The target was a pyridoxamine 5'-phosphate oxidase N-terminal domain-containing protein.

Target sequence: MVKMPPDVQEAISKQSPVPVATADSAGKPNVVFVGFLRIVDDETIQIADNFFDKTAANLGENPHVSIVVYDGEKKKSFQIKGSVEIVTEGSVYADVVAWVHAKSKALPAKAAVVMHVEEVYNAMYGPDAGKRII

Starting nanobody, numbered sequentially along the chain: QVQLQESGGGLVQPGGSLRLSCAASGFTLSKGLMYWVRQAPEKGLEWVSTIRKNTGSIYYKDSVKGRFTVSRDNAKNTLYLQMNSLKPEDAAQYYCATYEVRGGKLIDYRGQGTQVTVSS

The two are predicted to dock like this:
């Protein structure tokens, strides 16, 4: 796991919804917009599963995820890659349920998807496009 | 290794107060979150409060906001939950909790809990 630099964390915090990419074991990609995504520390991102279908199926057989964020104010963009844990009980899950239900108690909060950050890349166009940051 | 021990529970009348303590050891304060959670009989675990270890930022469940206050004493590595204006619905086993990531796996830690009983 790696520690996200502050500008990466800022870009993530400014964006809603966030595109989230997954793939099945054969590598067939899937991308959805996710409205419940937050940073919990410099190595960890939480995602709430309210209505995942193909995303949940992909993560069940291939627990890897990529997200991309864009900070138009700072002219920065980052690709963040990591592995996930699906959590459906305990204090982490209870906190995610409370977070989701603060927006709407009708949302199912089926699981907490805990993303452990492994790689960060520059996704902004220019001479550093695609360069690994950490 | 992470160890958490809750204390300070008891029997109070509605409107009464209790102060819970959570003695903590064996984990890094620079990482993760601390929680207060509770469980009533035959019910699931319910979130009460989140405390960010580094910043001290504290978040509360709406139904306890203004009645419950979290504080910490870093020198004693102890987290406190001051519970005022207690209601029957607050009766539960109370736990402090944290997590650790080990080998890419999230490990959720709780103490044994302390019982809060509210009776008229």
């Amino acid at each position: 796991m790696v520690k996200m630099p502050p500008d990466v964390q800022e870009a993530i915090s400014k964006q809603s919804p966030v595109p989230v990419a997954t793939a099945d074991s054969a590598g067939k990609p899937n991308v959805v917009f996710v409205g419940f995504l937050r940073i919990v520390d410099d190595e960890t991102i939480q995602i709430a599963d309210n209505f995942f279908d193909k995303t949940a199926a992909n993560l069940g057989e291939n627990p890897h995820v990529s997200i991309v964020v864009y900070d138009g104010e700072k002219k920065k963009s980052f690709q963040i890659k990591g592995s996930v844990e699906i959590v459906t009980e305990g204090s982490v899950y209870a906190d995610v349920v409370a977070w989701v239900h603060a927006k709407s108690k009708a949302l199912p909060a089926k699981a907490a998807v805990v993303m452990h950050v492994e790689e960060v890349y520059n996704a902004m166009y220019g001479p550093d496009a695609g360069k690994r940051i950490i | 290794q992470v160890q958490l021990q809750e204390s300070g529970g008891g029997l109070v009348q509605p409107g009464g107060s209790l102060r819970l303590s959570c003695a903590a050891s064996g984990f890094t304060l620079s990482k993760g979150l601390m929680y207060w959670v509770r469980q009533a009989p035959e019910k699931g675990l319910e979130w009460v409060s989140t405390i960010r270890k580094n910043t001290g930022s504290i978040y509360y469940k709406d139904s306890v906001k203004g009645r419950f206050t979290v504080s910490r004493d870093n020198a004693k590595n102890t987290l406190y939950l001051q519970m005022n204006s207690l209601k029957p619905e607050d009766a539960a086993q109370y736990y402090c909790a944290t997590y650790e990531v080990r080998g890419g796996k999230l490990i959720d830690y709780r103490g044994q809990g302390t019982q809060v009983t509210v009776s008229s």

All structures and effects on binding described here came from structure prediction, not from laboratory measurement.

The first mutant changed Y to R at position 35, in the nanobody's CDR1, and underperformed the starting design in silico. The tyrosine had rested against S91 and D95 on a target helix. With arginine, no reliable binding arrangement emerged, suggesting that a positive charge near D95 could not replace the ring's packing.

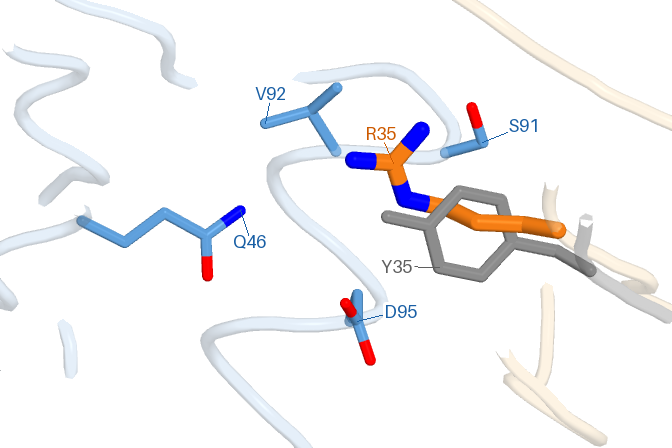
Y to R at position 35 near target S91, V92 and D95, with the old side chain gray, the new one orange and target residues blue. The close-ups each come from a single predicted structure, whose polar contacts are dashed; some don't hold up in repeat predictions, and the text doesn't count them.

Changing L to V at position 29, also in CDR1, left predicted affinity about the same. Neither side chain made steady contact with the target. Binder K53 gained packing against target D41, and binder L106 against target E85, without evident benefit.

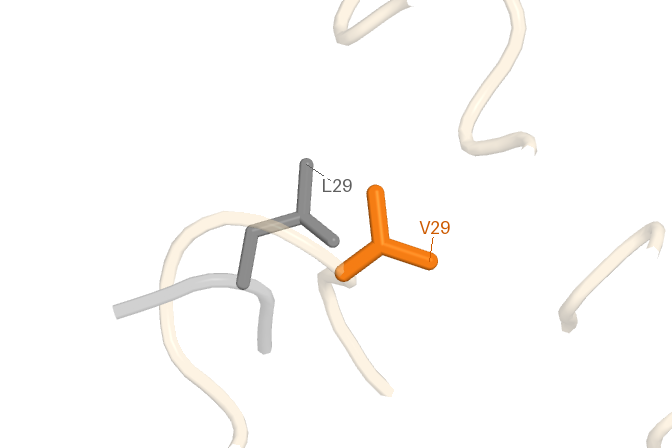
L to V at position 29, with no target residue close enough to draw.

In CDR3, K to N at position 105 was disfavored by the calculation. The lysine had lain against target E85, and the mutant could not be placed with confidence. A long, positive side chain may have suited that acidic neighbor better than a short, neutral amide.

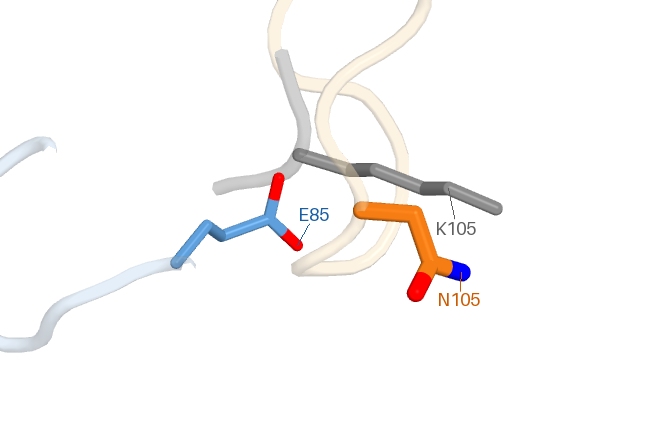
K to N at position 105 beside target E85.

Predicted affinity was lower for Y to F at position 99 in CDR3. The tyrosine had hydrogen-bonded to target D41 and packed against target V92. Phenylalanine lacks the hydroxyl needed for that bond, a possible reason why the modelled complex became uncertain.

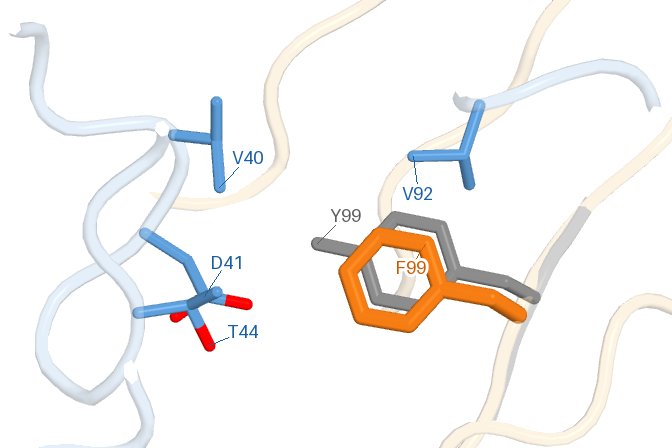
Y to F at position 99 with target V40, D41, T44 and V92.

The mutation of L to Y at position 106 in CDR3 was computed to be unfavorable. Leucine had touched target V92 and V114 while its backbone hydrogen-bonded to target E85. The mutant had no dependable placement, perhaps because a large ring with a polar tip fitted poorly against the valines.

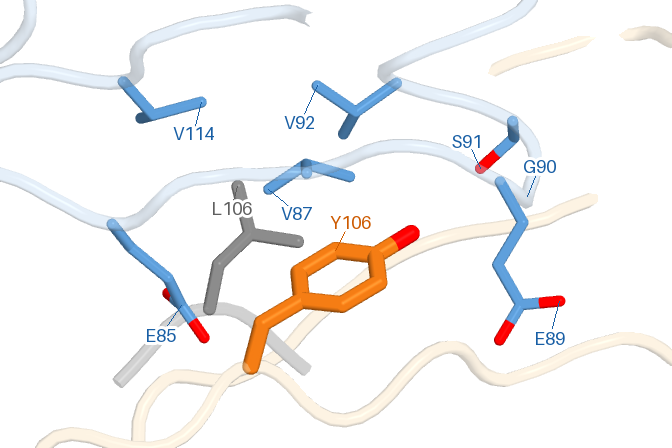
L to Y at position 106 among target E85, V87, V92 and V114.

Changing K to W at position 31 in CDR1 was expected to hurt binding. Lysine had formed a salt bridge with target E43, which a bulky, neutral tryptophan cannot make. That loss may explain why the model no longer settled on a bound orientation.

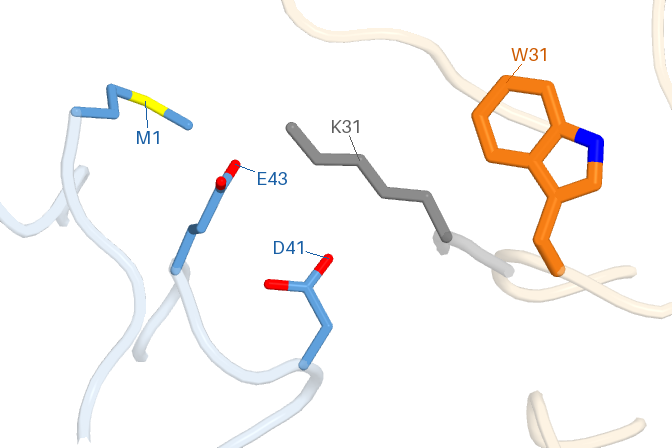
K to W at position 31, overlaid on the earlier design's pose, with target M1, D41 and E43.

The mutant with R to A at position 52, in CDR2, underperformed in silico. Arginine had only grazed target I39 and V40, yet trimming it left the complex poorly defined. Such light contacts did not account for the result.

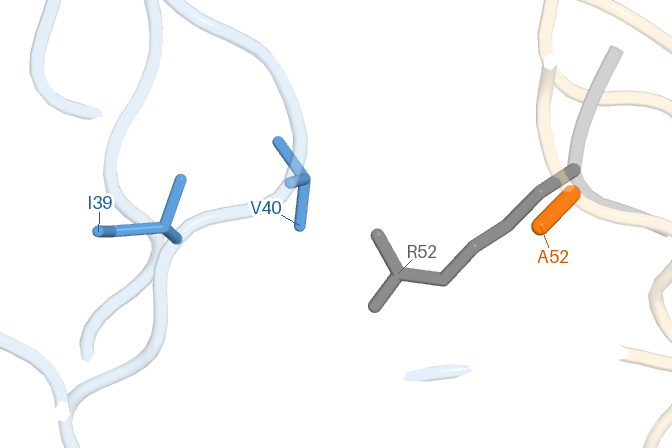
R to A at position 52, overlaid on the earlier design's pose, with target I39 and V40.

With G to S at position 32 in CDR1, predicted affinity was far higher, and this mutant replaced the starting design as the current lead. Neither residue touched the target steadily. Binder K53 gained packing against target D41, but the same contact had brought no benefit in the position 29 mutant. Serine is less flexible than glycine and may have steadied the loop.

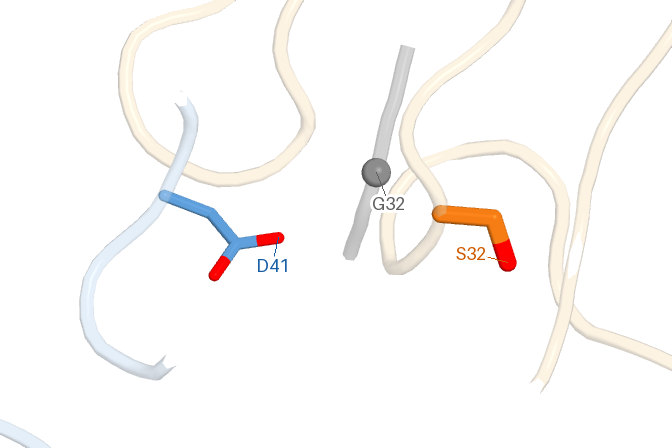
G to S at position 32 near target D41.

Made on that lead, T to N at position 50 in CDR2 was computed to be roughly neutral. The threonine, hydrogen-bonded to target D95 in the starting design, only brushed it in the current lead. Asparagine formed a hydrogen bond there without a clear advantage, so threonine stayed.

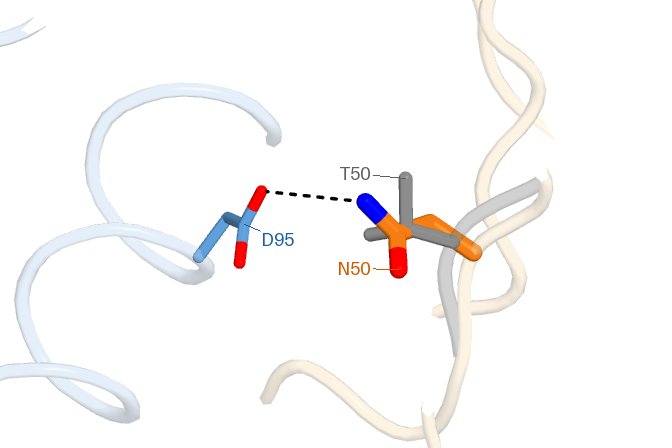
T to N at position 50 beside target D95.

The calculation favored V to P at position 101 in CDR3, and the mutation joined S32 in the current lead. Valine had contacted target M1 and H116, whereas proline kept only H116. Nearby, binder L106 lost its backbone hydrogen bond to target E85 but gained packing against E85 and V87. Proline's constrained backbone may have held the loop in a shape that suited this strand.

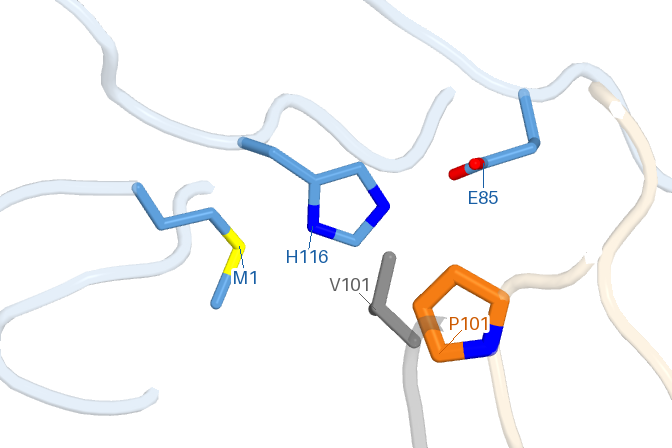
V to P at position 101 with target M1, E85 and H116.

The mutant adding L to A at position 33 in CDR1 outperformed the current lead in silico and took its place. Leucine had touched target V40 in the starting design but by now had no steady contact, and alanine had none either. The hydrogen bond to target D95 passed from binder Y35 to binder T50, and binder R52 came close to the like-charged target R38. The smaller side chain plausibly acted indirectly, by letting its neighbors resettle.

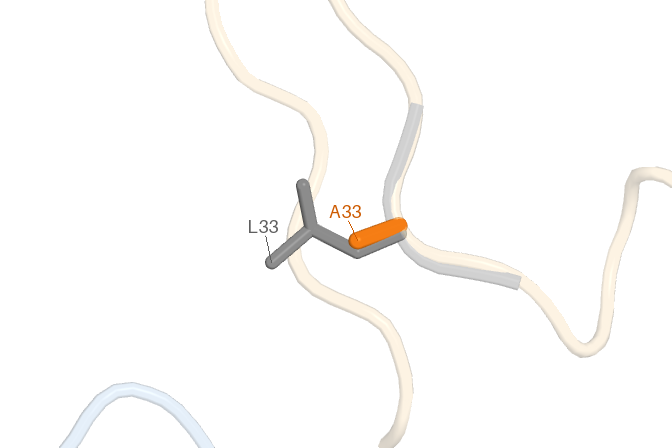
L to A at position 33, with no target residue within drawing range.

Predicted affinity was essentially unchanged by K to R at position 105, and lysine was retained. Both side chains only skimmed target E85. Together with the asparagine result, this suggested that length or positive charge mattered more than the exact end group.

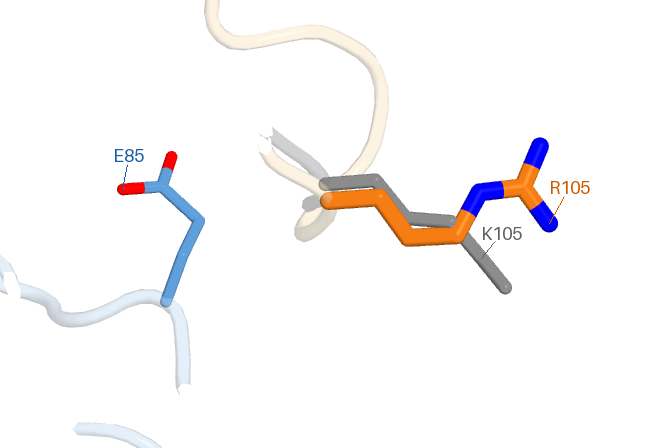
K to R at position 105 beside target E85.

Changing D to S at position 108 in CDR3 was computed to be strongly unfavorable. Aspartate had sat against target G90 and hydrogen-bonded to both the backbone and side chain of target S91, at the start of a helix. The serine mutant yielded no trustworthy complex. A carboxylate suits the exposed backbone amides at a helix's beginning, and serine probably lacked the reach and charge to substitute.

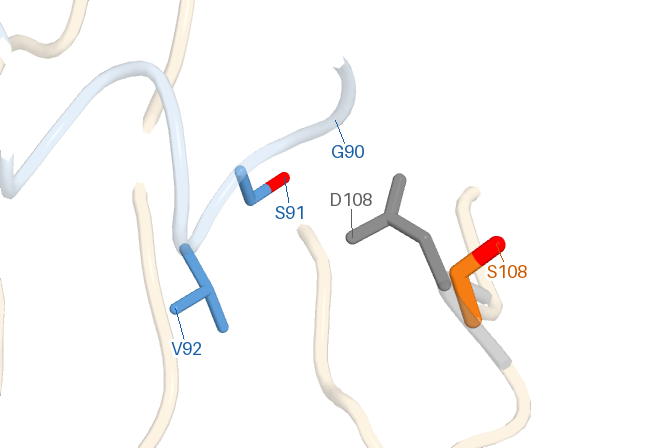
D to S at position 108, overlaid on the earlier design's pose, with target G90, S91 and V92.

Tried again on the current lead, Y to F at position 99 gave far lower predicted affinity. Both rings packed against target V92, and the tyrosine no longer showed its earlier hydrogen bond to target D41. The hydroxyl thus appeared to matter in both backgrounds, although here the contacts did not reveal why.

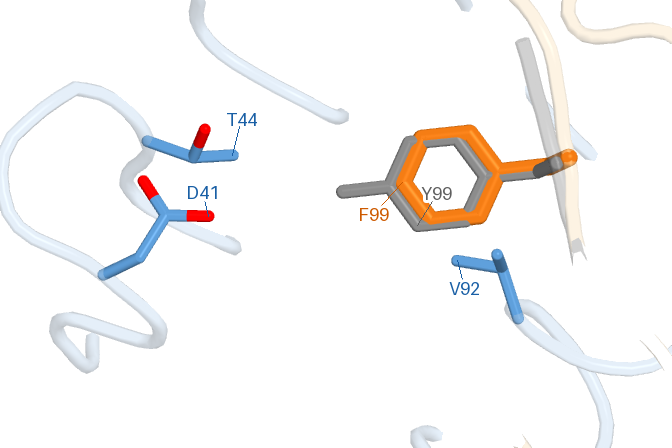
Y to F at position 99 with target D41, T44 and V92.

The calculation strongly disfavored L to H at position 106. Leucine had nestled against target E85, V87, V92 and V114. Histidine kept all but V114 and added a backbone hydrogen bond to E85, so its polar ring may simply have been a poor match for this valine-rich patch.

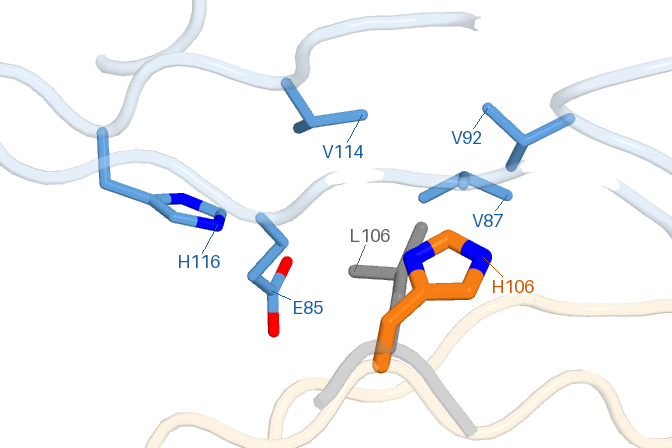
L to H at position 106 among target E85, V87, V92 and V114.

The mutation of R to M at position 52 was expected to hurt binding greatly. Methionine preserved the contact with target V40 and removed the positive charge near target R38, which ought to have eased repulsion. As with alanine, the contacts left the preference for arginine unexplained.

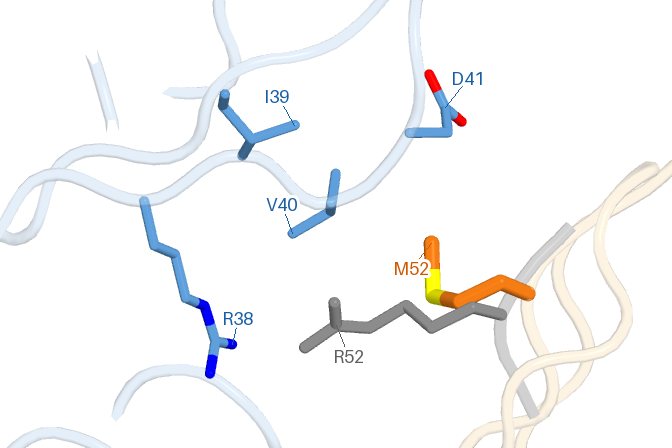
R to M at position 52 with target R38, I39, V40 and D41.

With T to K at position 50, the nanobody underperformed in silico by a wide margin. Threonine had hydrogen-bonded to target D95, and although lysine could in principle pair with that acid, no convincing bound arrangement appeared. Since asparagine had been tolerated earlier, the site may have had room only for a short, neutral side chain.

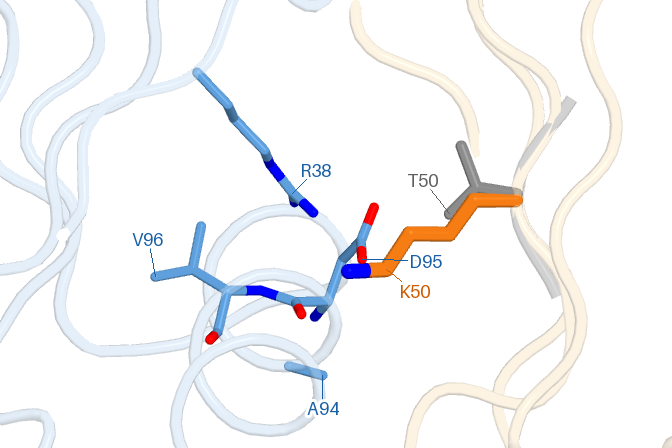
T to K at position 50, overlaid on the earlier design's pose, with target R38, A94, D95 and V96.

Changing L to I at position 106 made little computed difference, and leucine remained. Isoleucine held on to target E85 and V87 but lost V92 and V114. Losing V114 was therefore unlikely to explain the histidine result alone, and aliphatic character seemed to count for more than any particular contact.

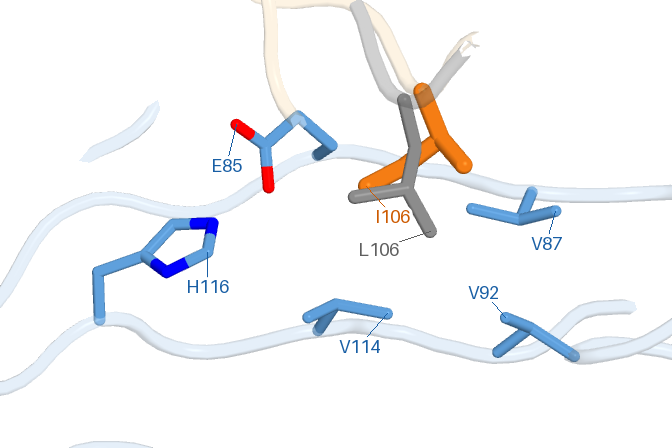
L to I at position 106 among target E85, V87, V92 and V114.

The best design of the series carried G to S at position 32, L to A at position 33 and V to P at position 101. Its predicted affinity was far higher than that of the starting design, and its interface was modelled with confidence.

Final nanobody: QVQLQESGGGLVQPGGSLRLSCAASGFTLSKSAMYWVRQAPEKGLEWVSTIRKNTGSIYYKDSVKGRFTVSRDNAKNTLYLQMNSLKPEDAAQYYCATYEPRGGKLIDYRGQGTQVTVSS

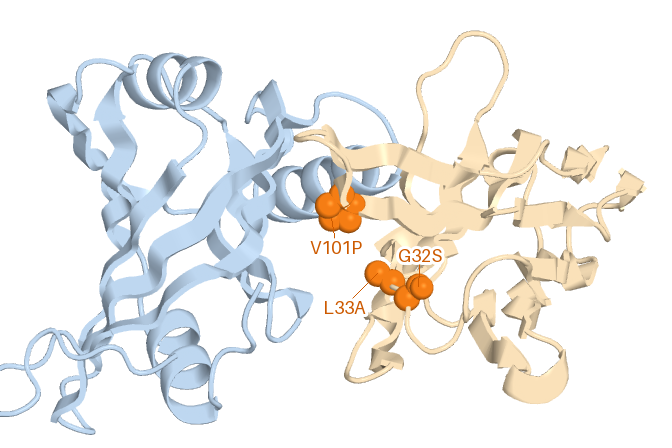
The whole final complex, with the target pale blue, the binder pale orange and side chains that differ from the start as orange spheres.

Overall, the predictions favored a binder that covered the target's G90 to A98 stretch and the neighboring strands. Binder D108 hydrogen-bonded to target S91 and binder T50 to target D95, while the binder's Y35, Y99 and framework residues V37, L45 and W47 supplied packing along that stretch. Binder L106 lay on the valine patch and binder P101 against target H116. In CDR2, R52 touched target V40, K53 formed salt bridges with target D41 and E43, and N54 met target D41 and D42. The binder's framework contacts, K53 and N54 were never varied.

On the nanobody, the calculation preferred aspartate at 108, tyrosine at 35 and 99, arginine at 52, leucine or isoleucine at 106, a short polar residue at 50, lysine at 31 and a long positive residue at 105. It also favored serine at 32, alanine at 33 and proline at 101, probably for their effects on local shape. It argued against rings at 106, long positive side chains at 35 or 50 despite the nearby target D95, and replacing binder R52 merely because its contacts looked light or repulsive.